Nanobody variants against a yeast single-stranded DNA-binding protein

The target is the single-stranded DNA-binding protein from Saccharomycetales: MLRSSLRSFSTSVVRPSFARVSILGTVGNVNFRETKDGVKFINYSLAVDRYAPTEEDGKTTDWFNVSVFDEKQIAAFEKFLKPGVQLLVDADARQRVVADESSDSKYTLTSLKQRHFDVVRYAKRTPTEEEETE

The starting binder is a nanobody, numbered sequentially along its chain: EVQLVESGGGVVQPGGSLRLSCAASGFFFSDGYMYWYRQAAGIERELIARIWPSGSIKYVDSVKGRFTISRDNSENTMYLQMNSLRAEDTGLYYCAAILFDFLIRDYYEYWGQGTLVTVSS

Modelled complex:
């Protein structure tokens, strides 16, 4: 039989499955990370405000956690990424079912891997650059 | 699970060539941050070359111009072509990988067992 027969089954599929999201949001926490071998990566959050009539002020915020592993995007984010930046982000979405060891319940984690970004609004830290790059 | 298996080590004369292979399994190979390390007797393990998913390649100065790292994503294999070998290249050569797990927003390290390269007359 074929050495990689189970692995090659997907090559007969015309189009593989995927899950993608687009988010227009405001950057919250930013965590610049680095492995001991010098591989940089970024974990950051995006806030998306939405109408929520059941809340006291009529709105609520959805928080999304985004991870960045692309070298060029990391280099760009090191220059300007901070709380208050507004981004349009395309990301791959993946899920994992996690068992809670303290109970018999399970829950689903959804995580986002950044594919692409566009800056919608820079934070005040570099207002001159925003005026010049328009 | 994740496995890295080196091969291609052996005994070679100074000035000779060897090609090392690292066969990988248990992960999407194209996502792997791949590394070659070596360890000579009495010396700390040293990074000698790396190749990242972007195609970014880096060598330490002592092997630059003599060694070429490459990867074949269709064969799940990383290679190290070693030319103009010198006695100081003798050592145990390790394949290593860093894999990001964005569900935990962190990474894991994996190591092979090593393949021995001996450069002697």
């Amino acid at each position: 039989m074929l050495r990689s027969s189970l692995r090659s089954f997907s090559t007969s599929v015309v189009r593989p499955s995927f899950a993608r999201v687009s988010i227009l949001g405001t950057v919250g926490n930013v965590n610049f990370r680095e492995t001991k071998d010098g591989v940089k990566f970024i974990n950051y959050s995006l806030a998306v405000d939405r109408y929520a009539p059941t809340e006291e002020d009529g709105k609520t915020t959805d928080w999304f956690n985004v991870s960045v592993f692309d070298e060029k995007q990391i280099a760009a984010f090191e220059k300007f990424l901070k709380p208050g930046v507004q981004l349009l982000v395309d990301a791959d979405a993946r899920q994992r079912v996690v068992a809670d060891e303290s109970s018999d319940s399970k829950y689903t984690l959804t995580s986002l891997k950044q594919r692409h970004f566009d800056v919608v609004r820079y934070a005040k830290r570099t207002p001159t650059e925003e005026e010049e790059t328009e | 699970e994740v496995q890295l298996v080196e091969s291609g080590g052996g005994v070679v004369q100074p000035g000779g060539s060897l090609r090392l292979s690292c066969a990988a399994s248990g992960f999407f190979f194209s996502d792997g941050y791949m590394y070659w390390y070596r360890q000579a007797a009495g010396i700390e393990r040293e990074l000698i070359a790396r190749i990242w998913p972007s195609g970014s390649i880096k060598y330490v100065d002592s092997v630059k111009g003599r060694f070429t790292i490459s990867r074949d994503n269709s064969e799940n294999t990383m290679y190290l072509q070693m030319n103009s070998l010198r006695a100081e290249d003798t050592g145990l050569y390790y394949c290593a990988a860093i894999l990001f797990d964005f569900l935990i927003r962190d990474y894991y390290e994996y190591w092979g067992q090593g393949t021995l390269v001996t450069v002697s007359s």

All structures and changes in binding described here are computer predictions, and none comes from a laboratory measurement.

Step 1 makes two mutations in the binder, Trp52Thr in CDR2 and Arg105Thr in CDR3. Trp52 rests against the target's Val39 and Glu71, while Arg105 lies along the target's Asn43 and Asn65 and hydrogen-bonds to Asn43 through its backbone. Predicted affinity falls sharply from that of the starting design. The variant cannot be placed reliably on the target, so its contacts are unknown. Both mutations shorten a large side chain and probably give up contact surface, but this step cannot separate their effects.

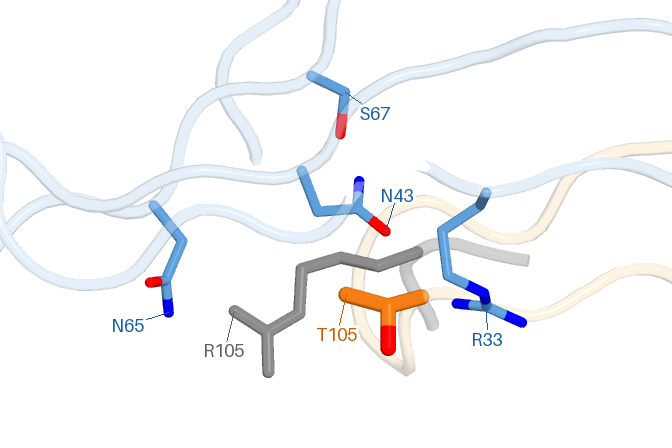
Binder mutation Arg105Thr is shown with the old side chain in gray, the new one in orange, and target residues Arg33, Asn43, Asn65 and Ser67 in blue. The close-ups each come from a single predicted structure, whose polar contacts are dashed; a bond that most other predictions lack is treated as absent in the text.

Step 2 returns to the starting design and combines Phe100Val with Glu109Trp, both in CDR3. Phe100 covers a largely nonpolar target patch made of Thr35, Val39, Phe41 and Phe69. Glu109 forms a salt bridge with the target's Lys36 and also sits near the like charge of its Asp37. Predicted affinity falls, and no dependable binding mode emerges. Valine may be too short to fill the patch, and tryptophan cannot keep the salt bridge, so either could be responsible.

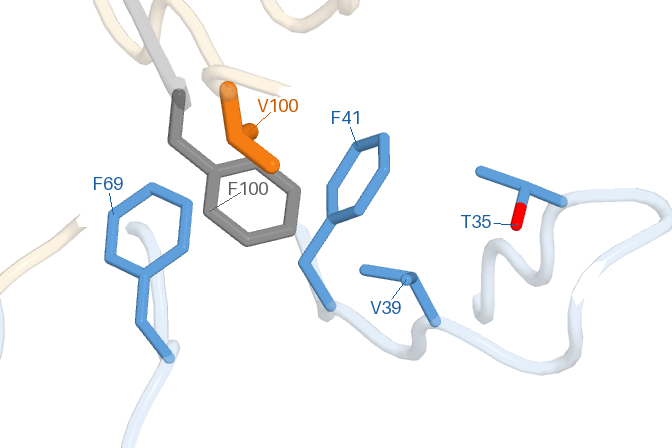
Phe100Val is shown beside target residues Thr35, Val39, Phe41 and Phe69.

Step 3 tests Arg105Leu alone, replacing the binder arginine that runs along the target's Asn43 and Asn65. The result is a fall in predicted affinity, with the complex too uncertain to assign new contacts. Leucine is shorter and has no polar groups on its side chain, which probably makes it a poorer partner for the asparagine amides.

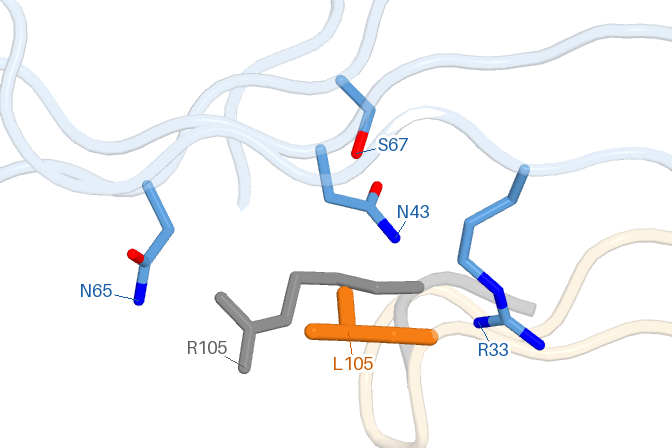
Arg105Leu appears with the target's Arg33, Asn43, Asn65 and Ser67.

Step 4 is Asp31Glu in CDR1, where the aspartate only grazes the target's Arg94 and Lys113. Predicted affinity is essentially unchanged, and the mutation is not kept. The glutamate makes no lasting contact with the target. The same charge on a slightly longer side chain seems to matter little at this edge of the interface.

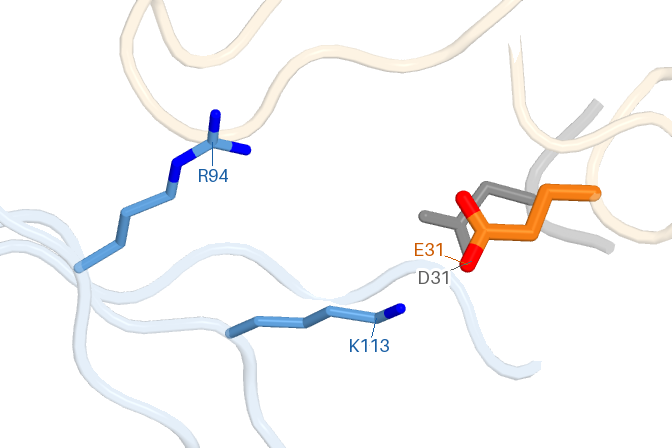
Asp31Glu is drawn with target residues Arg94 and Lys113.

Step 5 pairs Tyr35Leu in CDR1 with Asp106Leu in CDR3. The binder's Tyr35 leans on the target's Asp37, and Asp106 forms a salt bridge with the target's Arg33. Predicted affinity falls steeply, and the binder's position becomes uncertain. Each mutation offers a purely nonpolar side chain to a charged target residue, a likely cost at both sites, although the share of each is unknown.

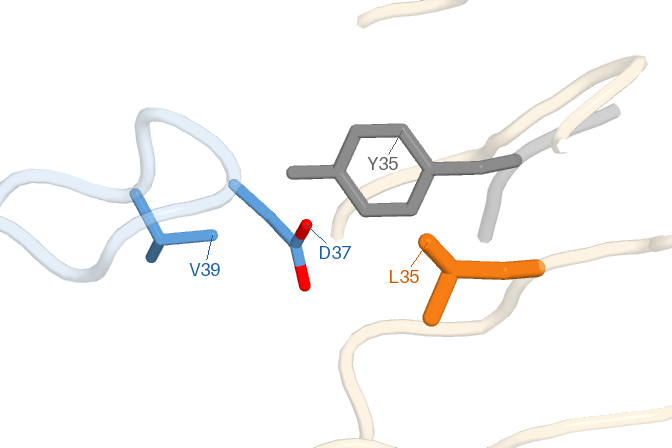
Tyr35Leu is shown next to the target's Asp37 and Val39.

Step 6 introduces Phe100Ser, changing the binder ring that sits on the target's Thr35, Val39, Phe41 and Phe69. There is a large fall in predicted affinity, and the variant has no reliable placement. Serine is small and polar, so it presumably leaves this hydrophobic patch uncovered.

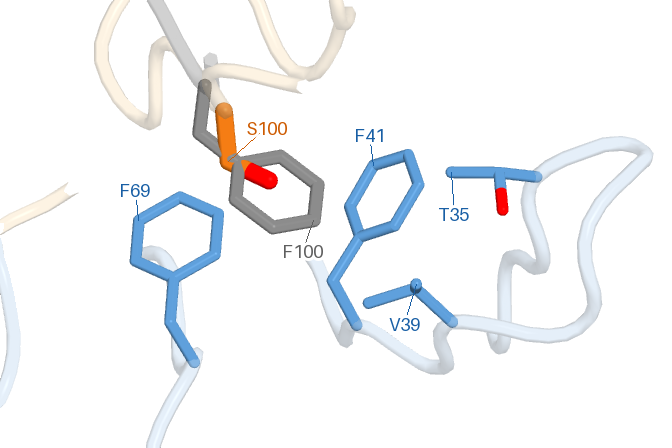
Phe100Ser is laid onto the earlier design's pose, with target residues Thr35, Val39, Phe41 and Phe69.

Step 7 is Asp101Phe in CDR3, at an aspartate that forms a salt bridge with the target's Arg96. Predicted affinity falls a long way, and no trustworthy contacts can be read from the model. Phenylalanine cannot pair with the arginine's charge as a carboxylate does, and its bulk may also disturb the shape of the loop. The starting design is still the best design so far.

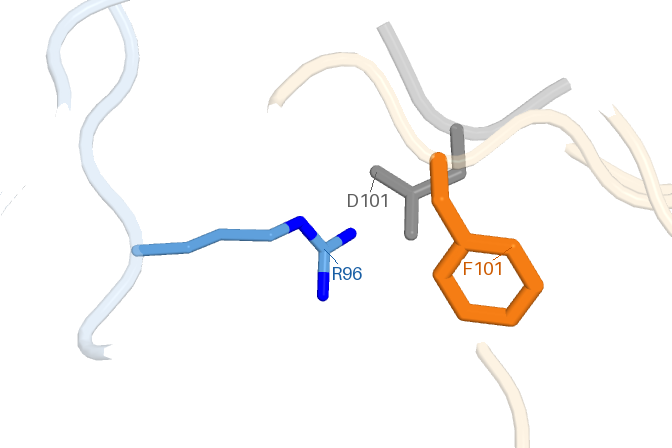
Asp101Phe is shown with the target's Arg96.

Step 8 makes the single mutation Tyr35Lys, at the binder tyrosine that touches the target's Asp37. Predicted affinity rises, and this variant becomes the best design so far. Lys35 forms a salt bridge with Asp37, and the binder's Arg50 gains a hydrogen bond to the backbone of the same residue. In exchange, the binder's Tyr37 loses its hydrogen bond to Asp37, its Ile98 no longer touches Asp37, and its Trp52 comes off the target's Val39. Giving the aspartate a positive partner appears to outweigh these losses.

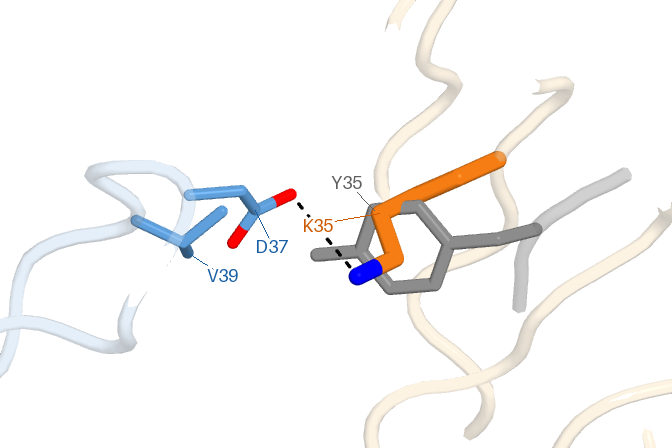
Tyr35Lys is drawn beside target residues Asp37 and Val39.

Step 9 adds Tyr107Asn in CDR3 to the design carrying Lys35. Tyr107 lies against the target's Thr35 and Phe41 and hydrogen-bonds to the backbone of its Lys36. Predicted affinity falls sharply, leaving the binding mode unresolved. Asparagine can form hydrogen bonds, but it lacks the reach and flat surface of the ring, which this site probably needs.

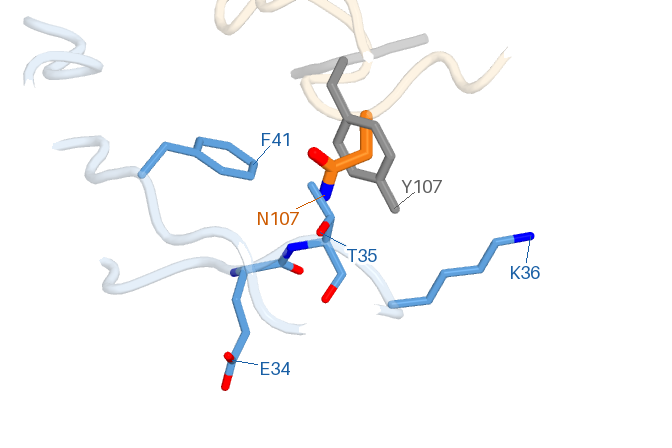
Tyr107Asn is superimposed on the earlier design's pose, with the target's Glu34, Thr35, Lys36 and Phe41.

Step 10 brings Phe28Thr and Gly32Ala together in CDR1, where neither original residue is in consistent contact with the target. Predicted affinity rises, and both mutations join Lys35 in the best design so far. Neither new residue settles against the target, so contacts do not explain the gain. Alanine could stiffen the loop, or threonine could suit its surroundings better than phenylalanine, but both ideas are speculative and neither mutation can be credited alone.

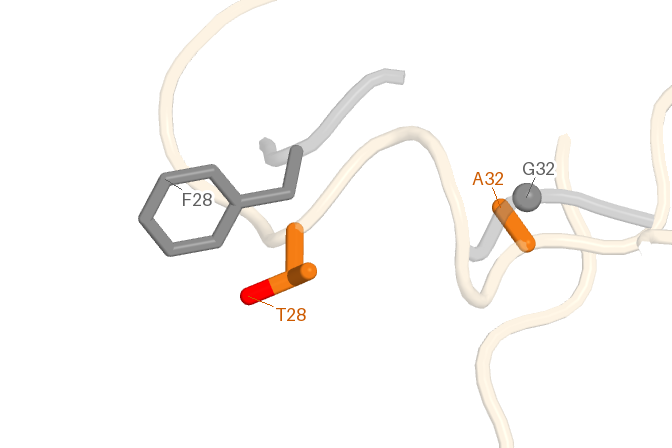
Phe28Thr and Gly32Ala are shown on the binder, with no target residue near enough to draw.

Step 11 is Phe102Pro in CDR3. Phe102 nestles among the target's Phe69, Arg94, Ser111, Leu112 and Lys113, and its backbone hydrogen-bonds to Ser111. Predicted affinity falls far below that of the best design so far, and the model gives no clear position for the binder. Proline removes the aromatic ring, lacks a backbone NH and restricts the loop's geometry, any of which could undo this extensive contact.

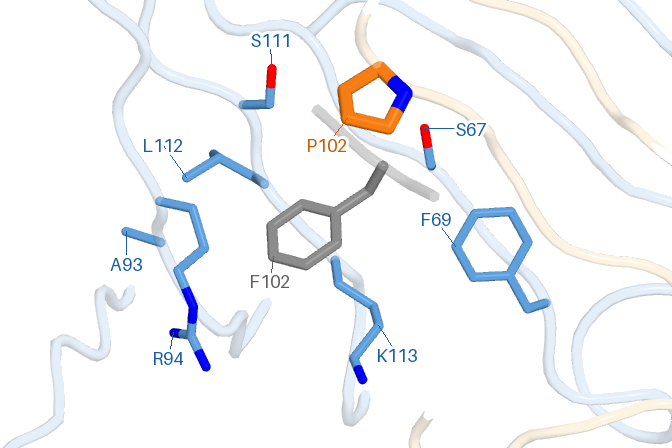
Phe102Pro is laid onto the earlier design's pose, among target residues including Phe69, Arg94, Ser111, Leu112 and Lys113.

Step 12 tries Ser54Tyr in CDR2, where the serine hydrogen-bonds to the target's Glu71. With this mutation predicted affinity falls. The tyrosine only brushes the target's Asp70, and the binder's Trp52 and Ser56 also lose their contacts with Glu71. The binder's Tyr107 gives up its hydrogen bond to the backbone of the target's Lys36. Meanwhile Trp52 regains the target's Val39, and the binder's Leu103 adds a backbone hydrogen bond to the target's Ser111. The larger side chain probably displaces CDR2 from Glu71, at a cost these gains do not cover.

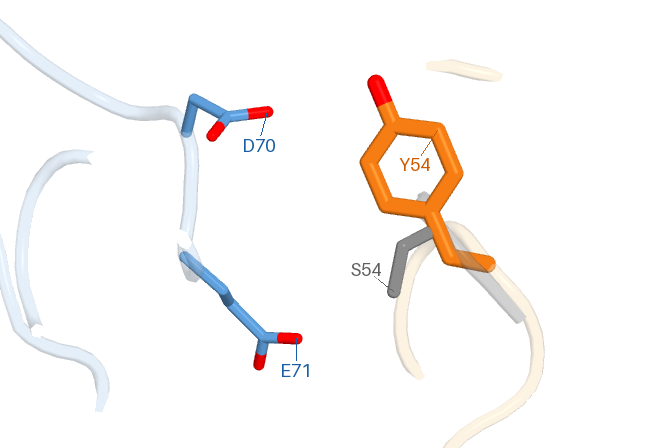
Ser54Tyr appears with target residues Asp70 and Glu71.

Step 13 combines the binder mutations Arg105His and Tyr107Phe. The arginine contacts the target's Asn43 and Asn65, and the tyrosine contacts its Thr35, Phe41 and the backbone of Lys36. Predicted affinity falls steeply, with no dependable structure of the complex. Histidine lacks arginine's reach, while phenylalanine keeps the ring and loses the hydroxyl. Step 3 makes position 105 a plausible contributor, but the effect of Tyr107Phe alone is unknown.

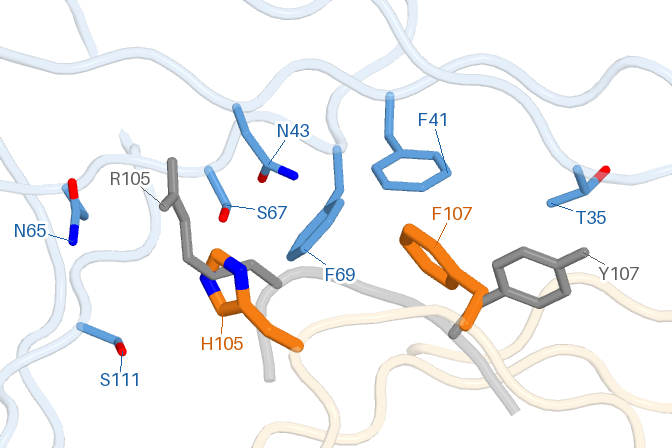
Arg105His and Tyr107Phe are overlaid on the earlier design's pose, with target residues including Thr35, Phe41, Asn43 and Asn65.

Step 14 is Phe100Leu, at the binder phenylalanine that covers the target's Thr35, Val39, Phe41 and Phe69. Predicted affinity rises, and Leu100 is carried into the best design so far. The leucine sits against Phe41 and Phe69, and the binder's Ile98 now reaches Val39. The binder also loses hydrogen bonds from Arg50, Ser56 and Tyr107, to the target's Asp37 backbone, Glu71 and Lys36 backbone respectively. Leucine seems large and nonpolar enough to cover the aromatic residues, unlike serine and perhaps valine, while leaving room for Ile98 to share the patch.

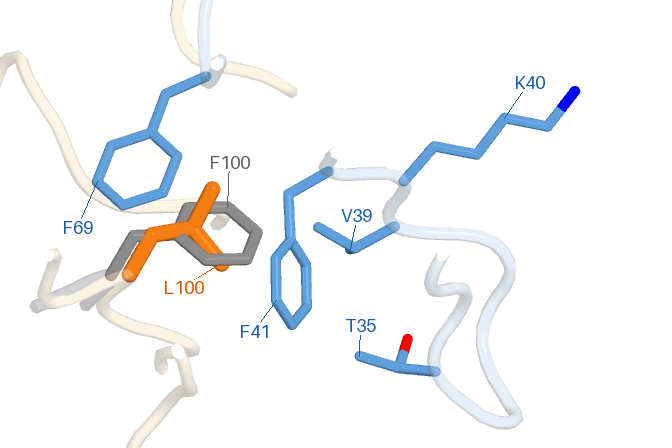
Phe100Leu is shown with the target's Thr35, Val39, Lys40, Phe41 and Phe69.

Step 15 makes Arg105Thr on its own. In the best design so far, this binder arginine lies along the target's Asn43 and Asn65, with a backbone hydrogen bond to Asn43 and a further hydrogen bond to Asn65. Predicted affinity falls by a wide margin. Thr105 makes a backbone hydrogen bond to the target's Arg33 instead, and the binder's Leu103 loses its packing against the target's Arg96. This suggests that the long arginine helps hold CDR3 in place as well as making contacts of its own.

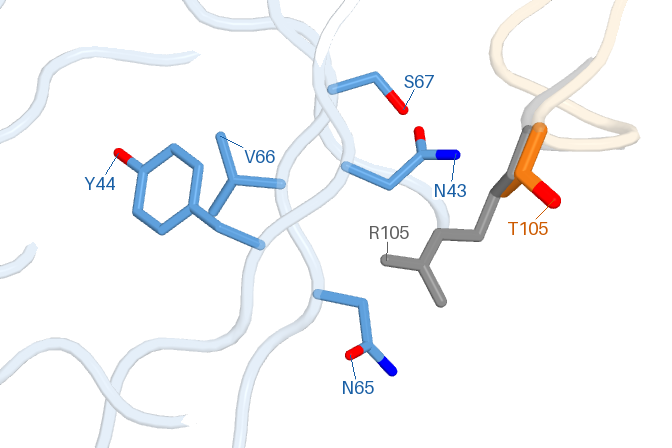
Arg105Thr is drawn with target residues Asn43, Tyr44, Asn65, Val66 and Ser67.

Step 16 changes neighboring CDR3 residues with Asp106Glu and Tyr107Gln. Asp106 pairs with the target's Arg33, and Tyr107 rests on its Thr35 and Phe41. A large fall in predicted affinity follows, and the new contacts cannot be determined. Losing the ring is a likely cause, in line with step 9, although the longer glutamate could also strain the salt bridge.

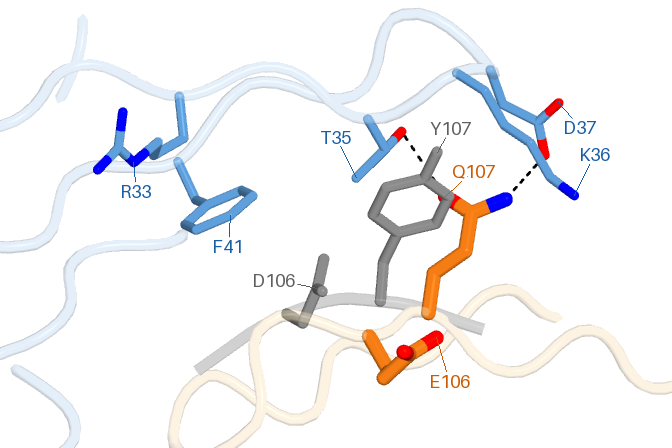
Asp106Glu and Tyr107Gln are shown with the target's Arg33, Thr35, Lys36, Asp37 and Phe41.

The best design overall is the one from step 14, carrying Phe28Thr, Gly32Ala, Tyr35Lys and Phe100Leu. Its predicted affinity is far above that of the starting design, and its interface is modelled with confidence. Its sequence is: EVQLVESGGGVVQPGGSLRLSCAASGFTFSDAYMKWYRQAAGIERELIARIWPSGSIKYVDSVKGRFTISRDNSENTMYLQMNSLRAEDTGLYYCAAILLDFLIRDYYEYWGQGTLVTVSS

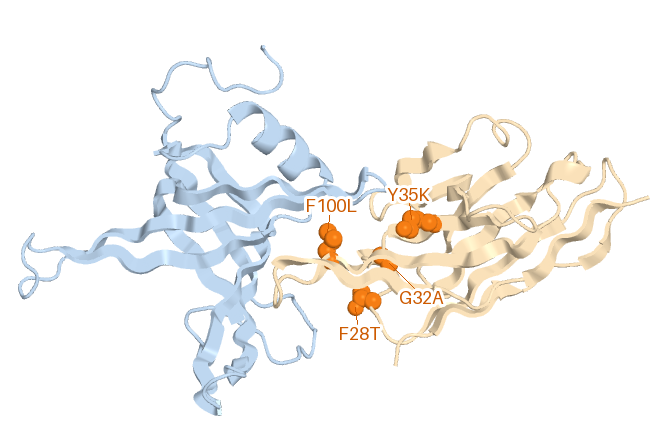
The whole final complex is shown with the target in pale blue, the binder in pale orange, and the side chains that differ from the start as orange spheres.

The predictions favor a binder whose CDR3 carries most of the interface and covers the target's Phe41 and Phe69 with sizeable hydrophobic side chains. Leucine is the best residue tried at binder position 100, supported by Ile98 on the target's Thr35 and Val39. The binder's Phe102 is favored between the target's Phe69, Arg94 and the stretch from Ser111 to Lys113, with Leu103 beside it along the target's Arg94 to Arg96. Tyrosine is favored at binder position 107, probably for its ring, since its hydrogen bond disappears in step 14 while predicted affinity rises.

Around this core, the predictions favor matched charges and polar groups. These are lysine at binder position 35 for the target's Asp37, aspartate at 106 for its Arg33, arginine at 105 for its Asn43 and Asn65, and a small hydrogen-bonding serine at 54 for its Glu71. Aspartate is also preferred to phenylalanine at binder position 101, although its salt bridge is not among the final contacts. The binder's Thr28 and Ala32 are favored as a pair, for reasons the contacts do not reveal.

The predictions argue against a small polar residue at binder position 100, proline at 102, a shorter side chain at 105, an amide in place of the ring at 107, and bulky aromatics at 54 or 101.